Researcher: The target is a DnaA N-terminal domain-containing protein from the bacterial candidate phyla: MNSEELWQAVLAQLQLSLSPASFTTWFKNTKISSLEKNTAIISVPNSFVKEWLEQKYTKTILKILHSLNEDIKEIRYEIKSVKKEEKSRETLLF

The starting design is a 90-residue minibinder: NNNSSSLLFSDEPLSKAGVKELLEFLPDILKLVDVIKGNTIEDLEDFLELMERFRVKLRQRPSPKTDEGIAEAERFRAVVLEEYERRKAQ

Predicted starting complex, target first:
Amino acid sequence: MNSEELWQAVLAQLQLSLSPASFTTWFKNTKISSLEKNTAIISVPNSFVKEWLEQKYTKTILKILHSLNEDIKEIRYEIKSVKKEEKSRETLLF
Amino acid sequence: NNNSSSLLFSDEPLSKAGVKELLEFLPDILKLVDVIKGNTIEDLEDFLELMERFRVKLRQRPSPKTDEGIAEAERFRAVVLEEYERRKAQ
Repeated sequence: MNSEELWQAVLAQLQLSLSPASFTTWFKNTKISSLEKNTAIISVPNSFVKEWLEQKYTKTILKILHSLNEDIKEIRYEIKSVKKEEKSRETLLF
Repeated sequence: NNNSSSLLFSDEPLSKAGVKELLEFLPDILKLVDVIKGNTIEDLEDFLELMERFRVKLRQRPSPKTDEGIAEAERFRAVVLEEYERRKAQ
């Protein structure tokens, strides 16, 4: 399972347990930017999303990731602004 | 600045860059007012906590912009609280 497929599977599971507002707030514009040996590096859109995921969702995300790829033991976050490209992609869905 | 340590969950004031980033993020949250009725009780509690943490951080750097941000956060919080109380009464 590549990183894009893996992250979509994580998002699908989170979407089942979260409301649309929470899912959109915290997980819109997120992706796995790289899979290192035991670490998934997750790209997030700003510092507040990063901190909120660290405090509220890291254990949940890691549990799901590990269930899909048992080699993953750790999550790290990096901040990448993707507003214009994600905005265009969302517009195309309509 | 995009400092990853303890922005909302510490007692330390945000930097000026941190306040600017907060004020840029706040509108994305405020847009959720139209869909707040679809949220769970737990989500409503999270949004109440988030708005309180934003308010505290903005108050630590008084300005016309942060005063406006506080007012917006308080209005959003009132809508969330009304829905929260409505659900508790059911």

Where do they meet?

Modeller: The site is mostly helical. The target's Trp26, Phe48, Val49 and Trp52 form a hydrophobic patch, flanked by Ser19 through Thr25 and by Ser47, Glu51 and Lys56. The binder covers it with its first two helices and N-terminal loop. All structures and binding effects here are computed, not measured. Each design is compared with the best so far, the reference.

Researcher: Is the predicted effect of Glu21Arg on affinity enhancing, neutral or detrimental?

Modeller: Detrimental. Glu21, in the binder's first helix, hydrogen-bonds to the side chain and backbone of the target's Ser47 and lies against Phe48. Arginine yields no reliable pose, so its contacts are unknown, but it probably cannot replace a carboxylate as a hydrogen-bond acceptor.

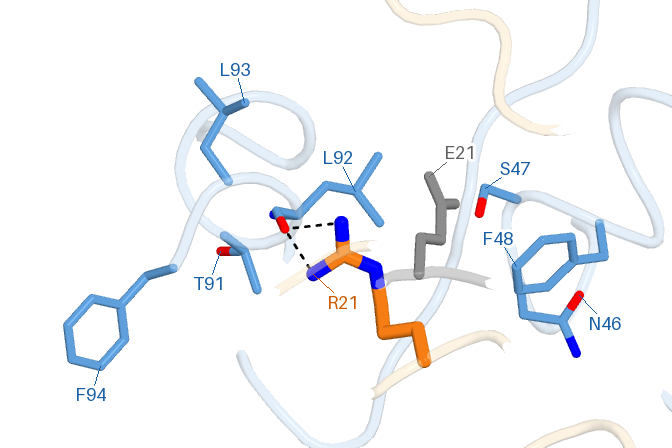
Glu21Arg near the target's Asn46, Ser47 and Phe48, with the old side chain gray, the new one orange and target residues blue. Each close-up shows one of several predicted models, with close polar atoms joined by dashes; the description keeps to bonds found in a majority of the models.

Researcher: Suppose Val35Leu is present. Is the design predicted to become a poorer binder?

Modeller: No, a better one. Valine, in the first helix, only grazes the target's Ala21, while leucine reaches Pro20. The binder's Leu32 and Phe47 also pick up the target's Thr24 and Thr25. The longer side chain seems to fill out this edge, and Leu35 enters the reference.

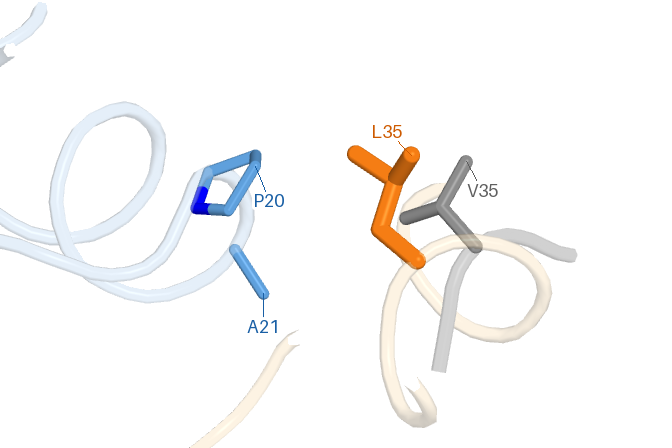
Val35Leu beside the target's Pro20 and Ala21.

Researcher: With Ser5Gly/Lys20Glu/Asp43Glu, is modelled binding tightened or loosened?

Modeller: Tightened, by the look of it, and all three carry forward. Binder positions 5 and 20 make little or no contact either way. In the second helix, Glu43 keeps aspartate's hydrogen bonds to the target's Ser19 and Ser22 and adds one to the Ser19 backbone. Extra reach is a plausible explanation, though the substitutions arrive together.

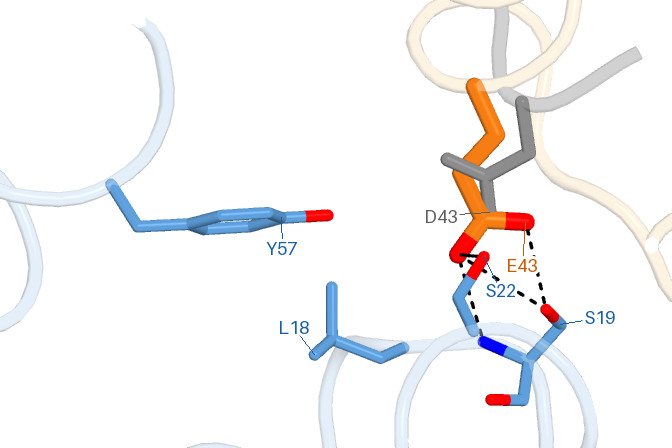
Asp43Glu near the target's Ser19 and Ser22.

Researcher: Which word fits predicted binding with Glu21Ile, stronger or weaker?

Modeller: Weaker, by a wide margin. Isoleucine rests against the target's Asn46, but the hydrogen bond to Ser47 disappears. As with arginine, losing the acceptor looks costly, and nonpolar contact does not make up for it.

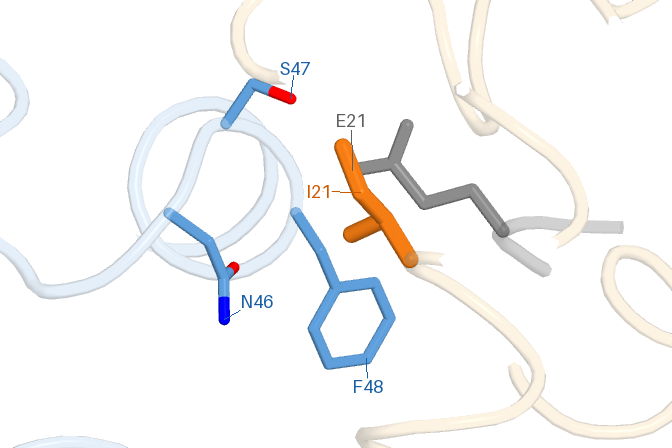
Glu21Ile beside the target's Asn46, Ser47 and Phe48.

Researcher: True or false: Leu7Ala/Leu22Tyr is expected to outperform the reference.

Modeller: False, it falls far short. Leu7, in the binder's N-terminal loop, lies against the target's Ser47 and Phe48 and makes a backbone hydrogen bond to Glu51. Alanine merely brushes Glu51. Tyr22 still meets Phe48, as leucine does, but brings more bulk and a hydroxyl to a hydrophobic patch. Either substitution could be responsible.

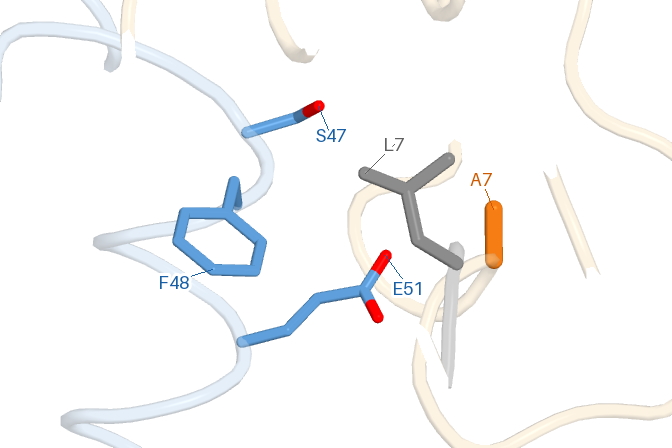
Leu7Ala near the target's Ser47, Phe48 and Glu51.

Researcher: Is Gly38Asp/Glu43Gln harmful or helpful to the modelled complex?

Modeller: Very harmful. Gln43 keeps a hydrogen bond to the target's Ser19 side chain but loses those to its backbone and Ser22. A neutral amide may serve these donors less well than a carboxylate. Asp38 hardly meets the target, but replacing a loop glycine could strain the binder, so the cause stays open.

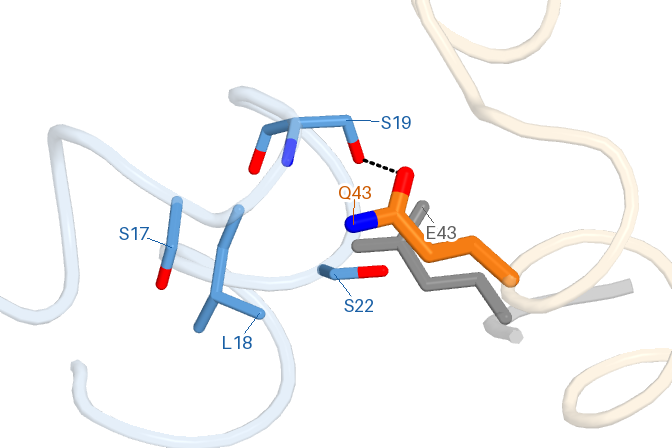
Glu43Gln near the target's Ser19 and Ser22.

Researcher: How would you classify the predicted effect of Leu50Ile on affinity?

Modeller: Strongly detrimental. From the second helix, Leu50 touches the target's Trp26, Phe48 and Trp52. Isoleucine keeps both tryptophans but loses Phe48. It has the same volume but branches nearer the backbone, which suggests that shape matters here.

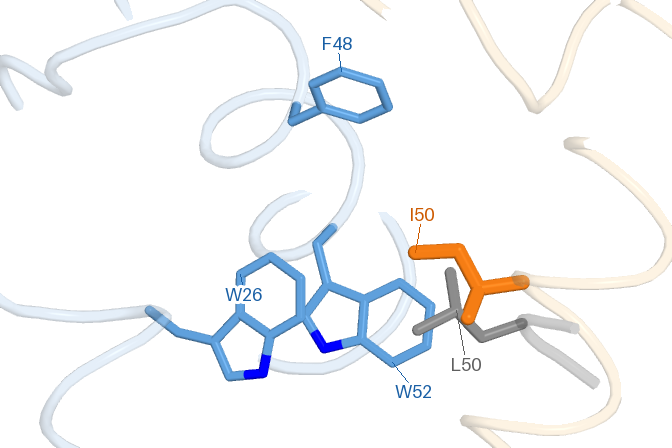
Leu50Ile among the target's Trp26, Phe48 and Trp52.

Researcher: Suppose Leu50Trp is present instead. Is predicted binding poorer?

Modeller: Yes, much poorer. Tryptophan also keeps the target's Trp26 and Trp52 without Phe48, and the binder's Ile29 comes away from Trp26 and Phe48. The large ring may crowd a space that fits leucine.

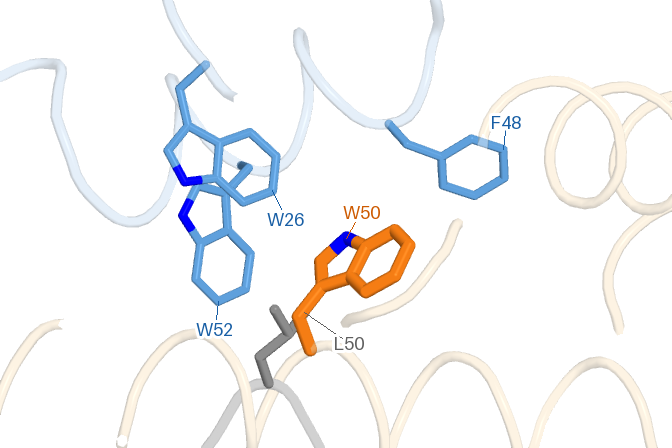
Leu50Trp among the target's Trp26, Phe48 and Trp52.

Researcher: Does Gly5Ser tighten or loosen modelled binding?

Modeller: Seemingly neither, so glycine stays. It has no lasting contact, and the restored serine only skims the target's Ser47, Lys50 and Glu51. This suggests Ser5Gly contributes little to the earlier triple substitution.

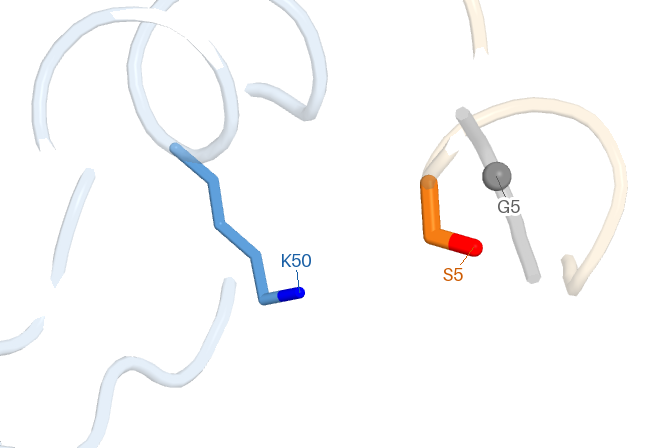
Gly5Ser near the target's Lys50.

Researcher: Is predicted binding with Leu32Tyr stronger or weaker?

Modeller: Neither; about equal, and leucine stays. In the reference, this first-helix residue meets the target's Ser22 and Thr25, whereas tyrosine meets Ala21 and Thr24. This stretch of small side chains apparently accommodates either shape.

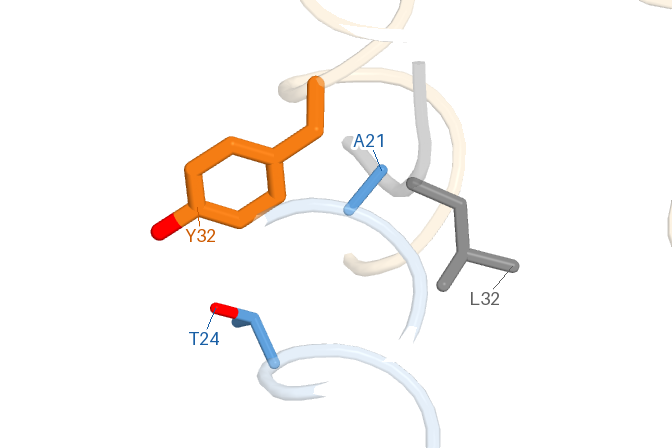
Leu32Tyr by the target's Ala21 and Thr24, with the old binder laid onto the new pose.

Researcher: True or false: Asn2Thr/Leu7Trp/Glu21Ser beats the reference in predicted binding.

Modeller: False, it does far worse. Binder position 2 stays clear of the target. Trp7 adds contacts, including the target's Trp52, but neighbouring Phe9 loses Trp52 and its backbone hydrogen bond to Glu51. Ser21 touches Phe48 without bonding to Ser47. That loss echoes Glu21Ile, though the bulky tryptophan may also contribute.

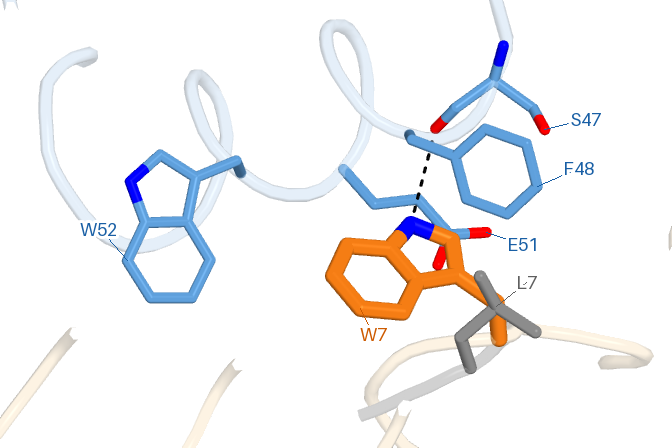
Leu7Trp near the target's Ser47, Phe48, Glu51 and Trp52.

Researcher: Does Leu7Pro harm or help the predicted complex?

Modeller: It helps, and Pro7 joins the reference. Proline sits against the target's Ser47, Phe48 and Glu51, although it has no backbone NH and gives up leucine's hydrogen bond to Glu51. Contacts elsewhere shift much as they do with Leu32Tyr and Leu50Trp, so they do not explain the gain. A change in the loop's preferred shape is one possibility.

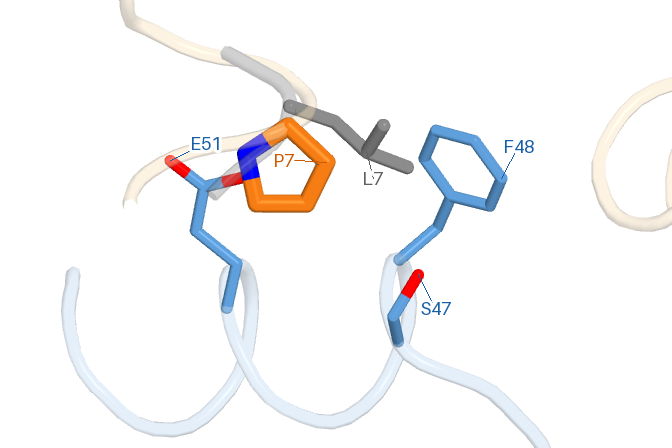
Leu7Pro beside the target's Ser47, Phe48 and Glu51.

Researcher: Is Glu49Arg expected to be enhancing, neutral or detrimental for affinity?

Modeller: Neutral, so glutamate stays. Glu49, in the second helix, forms a salt bridge with the target's Lys56, while arginine finds no steady partner. The bridge seems dispensable, perhaps because water competes for such charges.

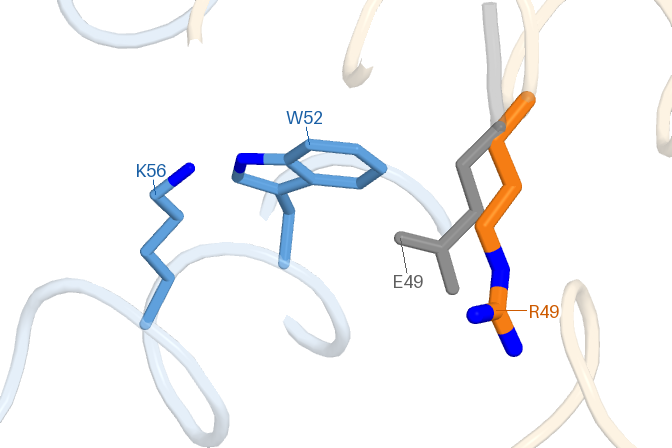
Glu49Arg near the target's Trp52 and Lys56.

Researcher: Suppose the binder carries Glu24Asp. Does predicted binding suffer?

Modeller: No, it is about as good as before, and the reference is unchanged. Glu24, in the first helix, scarcely reaches the target's Lys83, and the shorter aspartate makes no lasting contact. There is apparently little to lose.

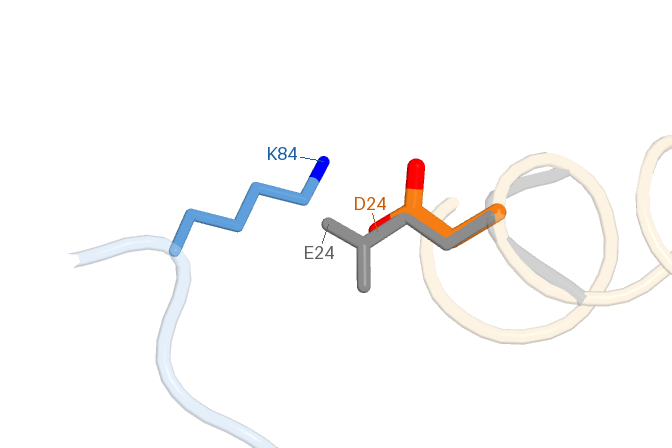
Glu24Asp with the target's Lys84.

Researcher: With Asn39Thr/Arg87Lys, is modelled binding tighter or looser?

Modeller: Tighter, it appears, and both enter the reference. In the loop between the first two helices, Thr39 stays against the target's Ser19 but drops asparagine's hydrogen bond, while the binder's Leu35 regains contact with Pro20. Position 87, in the third helix, has no steady contact either way. A better local fit is conceivable, but neither substitution is isolated.

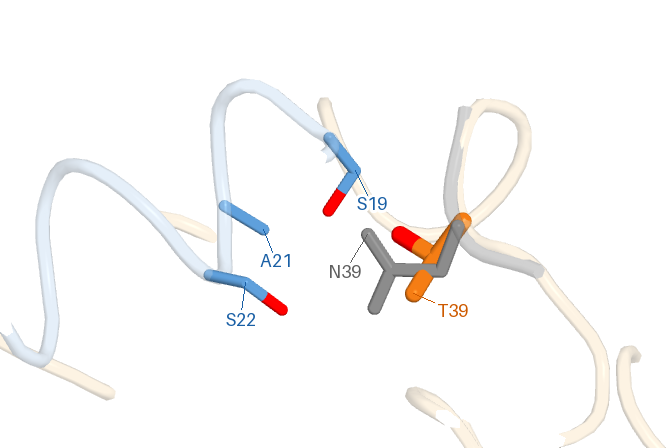
Asn39Thr near the target's Ser19, Ala21 and Ser22.

Researcher: Stronger or weaker: what is predicted for Glu21Tyr/Glu43Arg?

Modeller: Much weaker, with no dependable pose. Both carboxylates go at once, one serving the target's Ser47 and the other Ser19 and Ser22. Losing those hydrogen bonds is a likely cause, though each substitution's share is unknown.

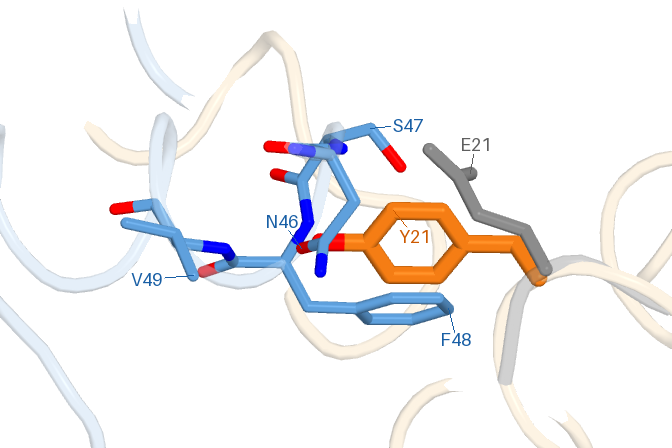
Glu21Tyr near the target's Asn46, Ser47 and Phe48, with the variant laid onto the earlier design's pose.

Researcher: True or false: Phe25Leu is predicted to bind better than the reference.

Modeller: False, it underperforms badly. From the first helix, Phe25 spans the target's Trp26, Asn46, Phe48 and Val49. Leucine retains only Phe48. The broad ring seems to fill space that a smaller hydrophobic side chain leaves empty.

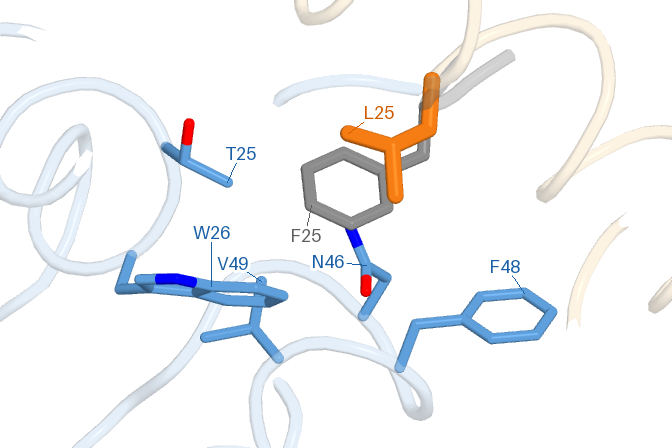
Phe25Leu among the target's Trp26, Asn46, Phe48 and Val49.

Researcher: Is Phe9Leu/Asp46Met harmful or helpful to the computed complex?

Modeller: Very harmful, and the pose shifts. The binder's Phe9 lies against the target's Glu51, Trp52 and Gln55, while leucine keeps only Glu51. Backbone hydrogen bonds from binder positions 8 and 9 to Glu51 vanish. In the second helix, Met46 touches Trp52, Gln55 and Lys56 but lacks aspartate's salt bridge to Lys56. The loop may have lost an anchor, though either substitution could drive the shift.

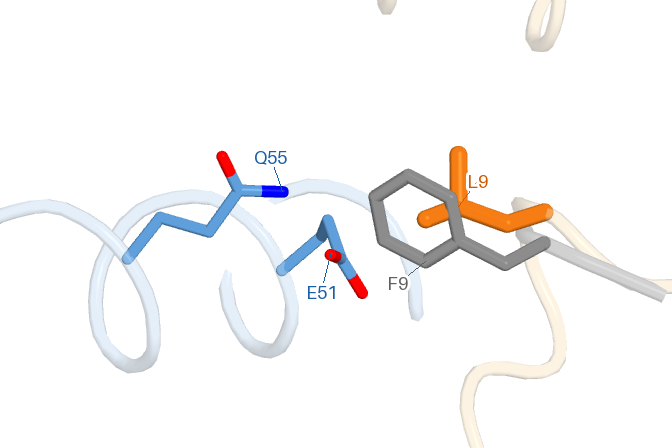
Phe9Leu near the target's Glu51 and Gln55, with the old binder laid onto the new pose.

Researcher: How would you classify the predicted effect of Pro7Asp on affinity?

Modeller: Neutral, so proline stays. Aspartate gives up proline's packing against the target's Ser47 and Glu51 but restores the backbone hydrogen bond to Glu51. The two may offset each other, and this position evidently need not be hydrophobic.

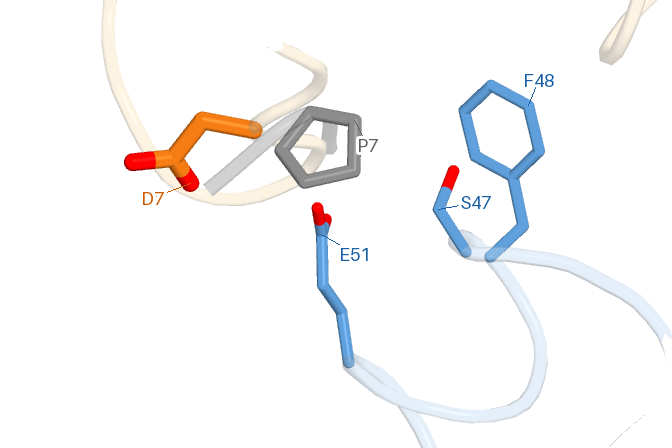
Pro7Asp beside the target's Ser47, Phe48 and Glu51.

Researcher: Which design is best overall?

Modeller: The one carrying Ser5Gly/Leu7Pro/Lys20Glu/Val35Leu/Asn39Thr/Asp43Glu/Arg87Lys. It is predicted to bind far better than the start, with a confidently modelled interface. Its sequence is: NNNSGSPLFSDEPLSKAGVEELLEFLPDILKLVDLIKGTTIEELEDFLELMERFRVKLRQRPSPKTDEGIAEAERFRAVVLEEYERKKAQ

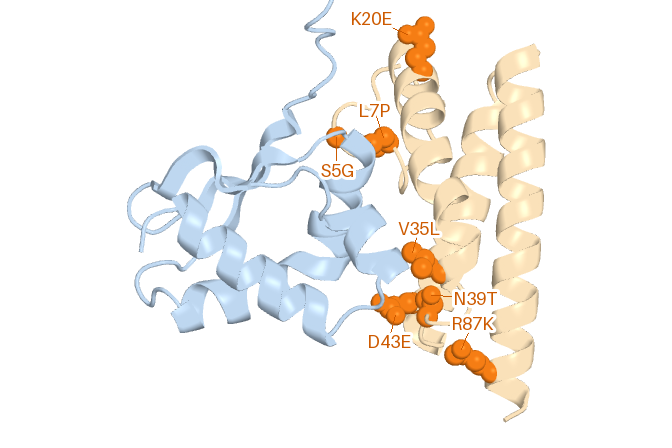
The final complex, with the target pale blue, the binder pale orange and side chains that differ from the start as orange spheres.

Researcher: What does this target want from a binder?

Modeller: The predictions favor closely fitted hydrophobic side chains over the target's aromatic patch, especially the binder's Phe25 and Leu50. On the flanks, they favor Glu21 accepting hydrogen bonds from the target's Ser47, and Leu35 reaching Pro20. Glu43, facing the target's Ser19 and Ser22, and Phe9, against Trp52, also look worth keeping, although both change only alongside other substitutions.

The binder's loop does well with proline or aspartate at position 7, with backbone hydrogen bonds from positions 8 and 9 to the target's Glu51. Binder positions 5, 24, 32 and 49 tolerate the alternatives tried. The predictions argue against removing the carboxylate at 21, shrinking the ring at 25, or replacing Leu50 with something bulkier or differently branched.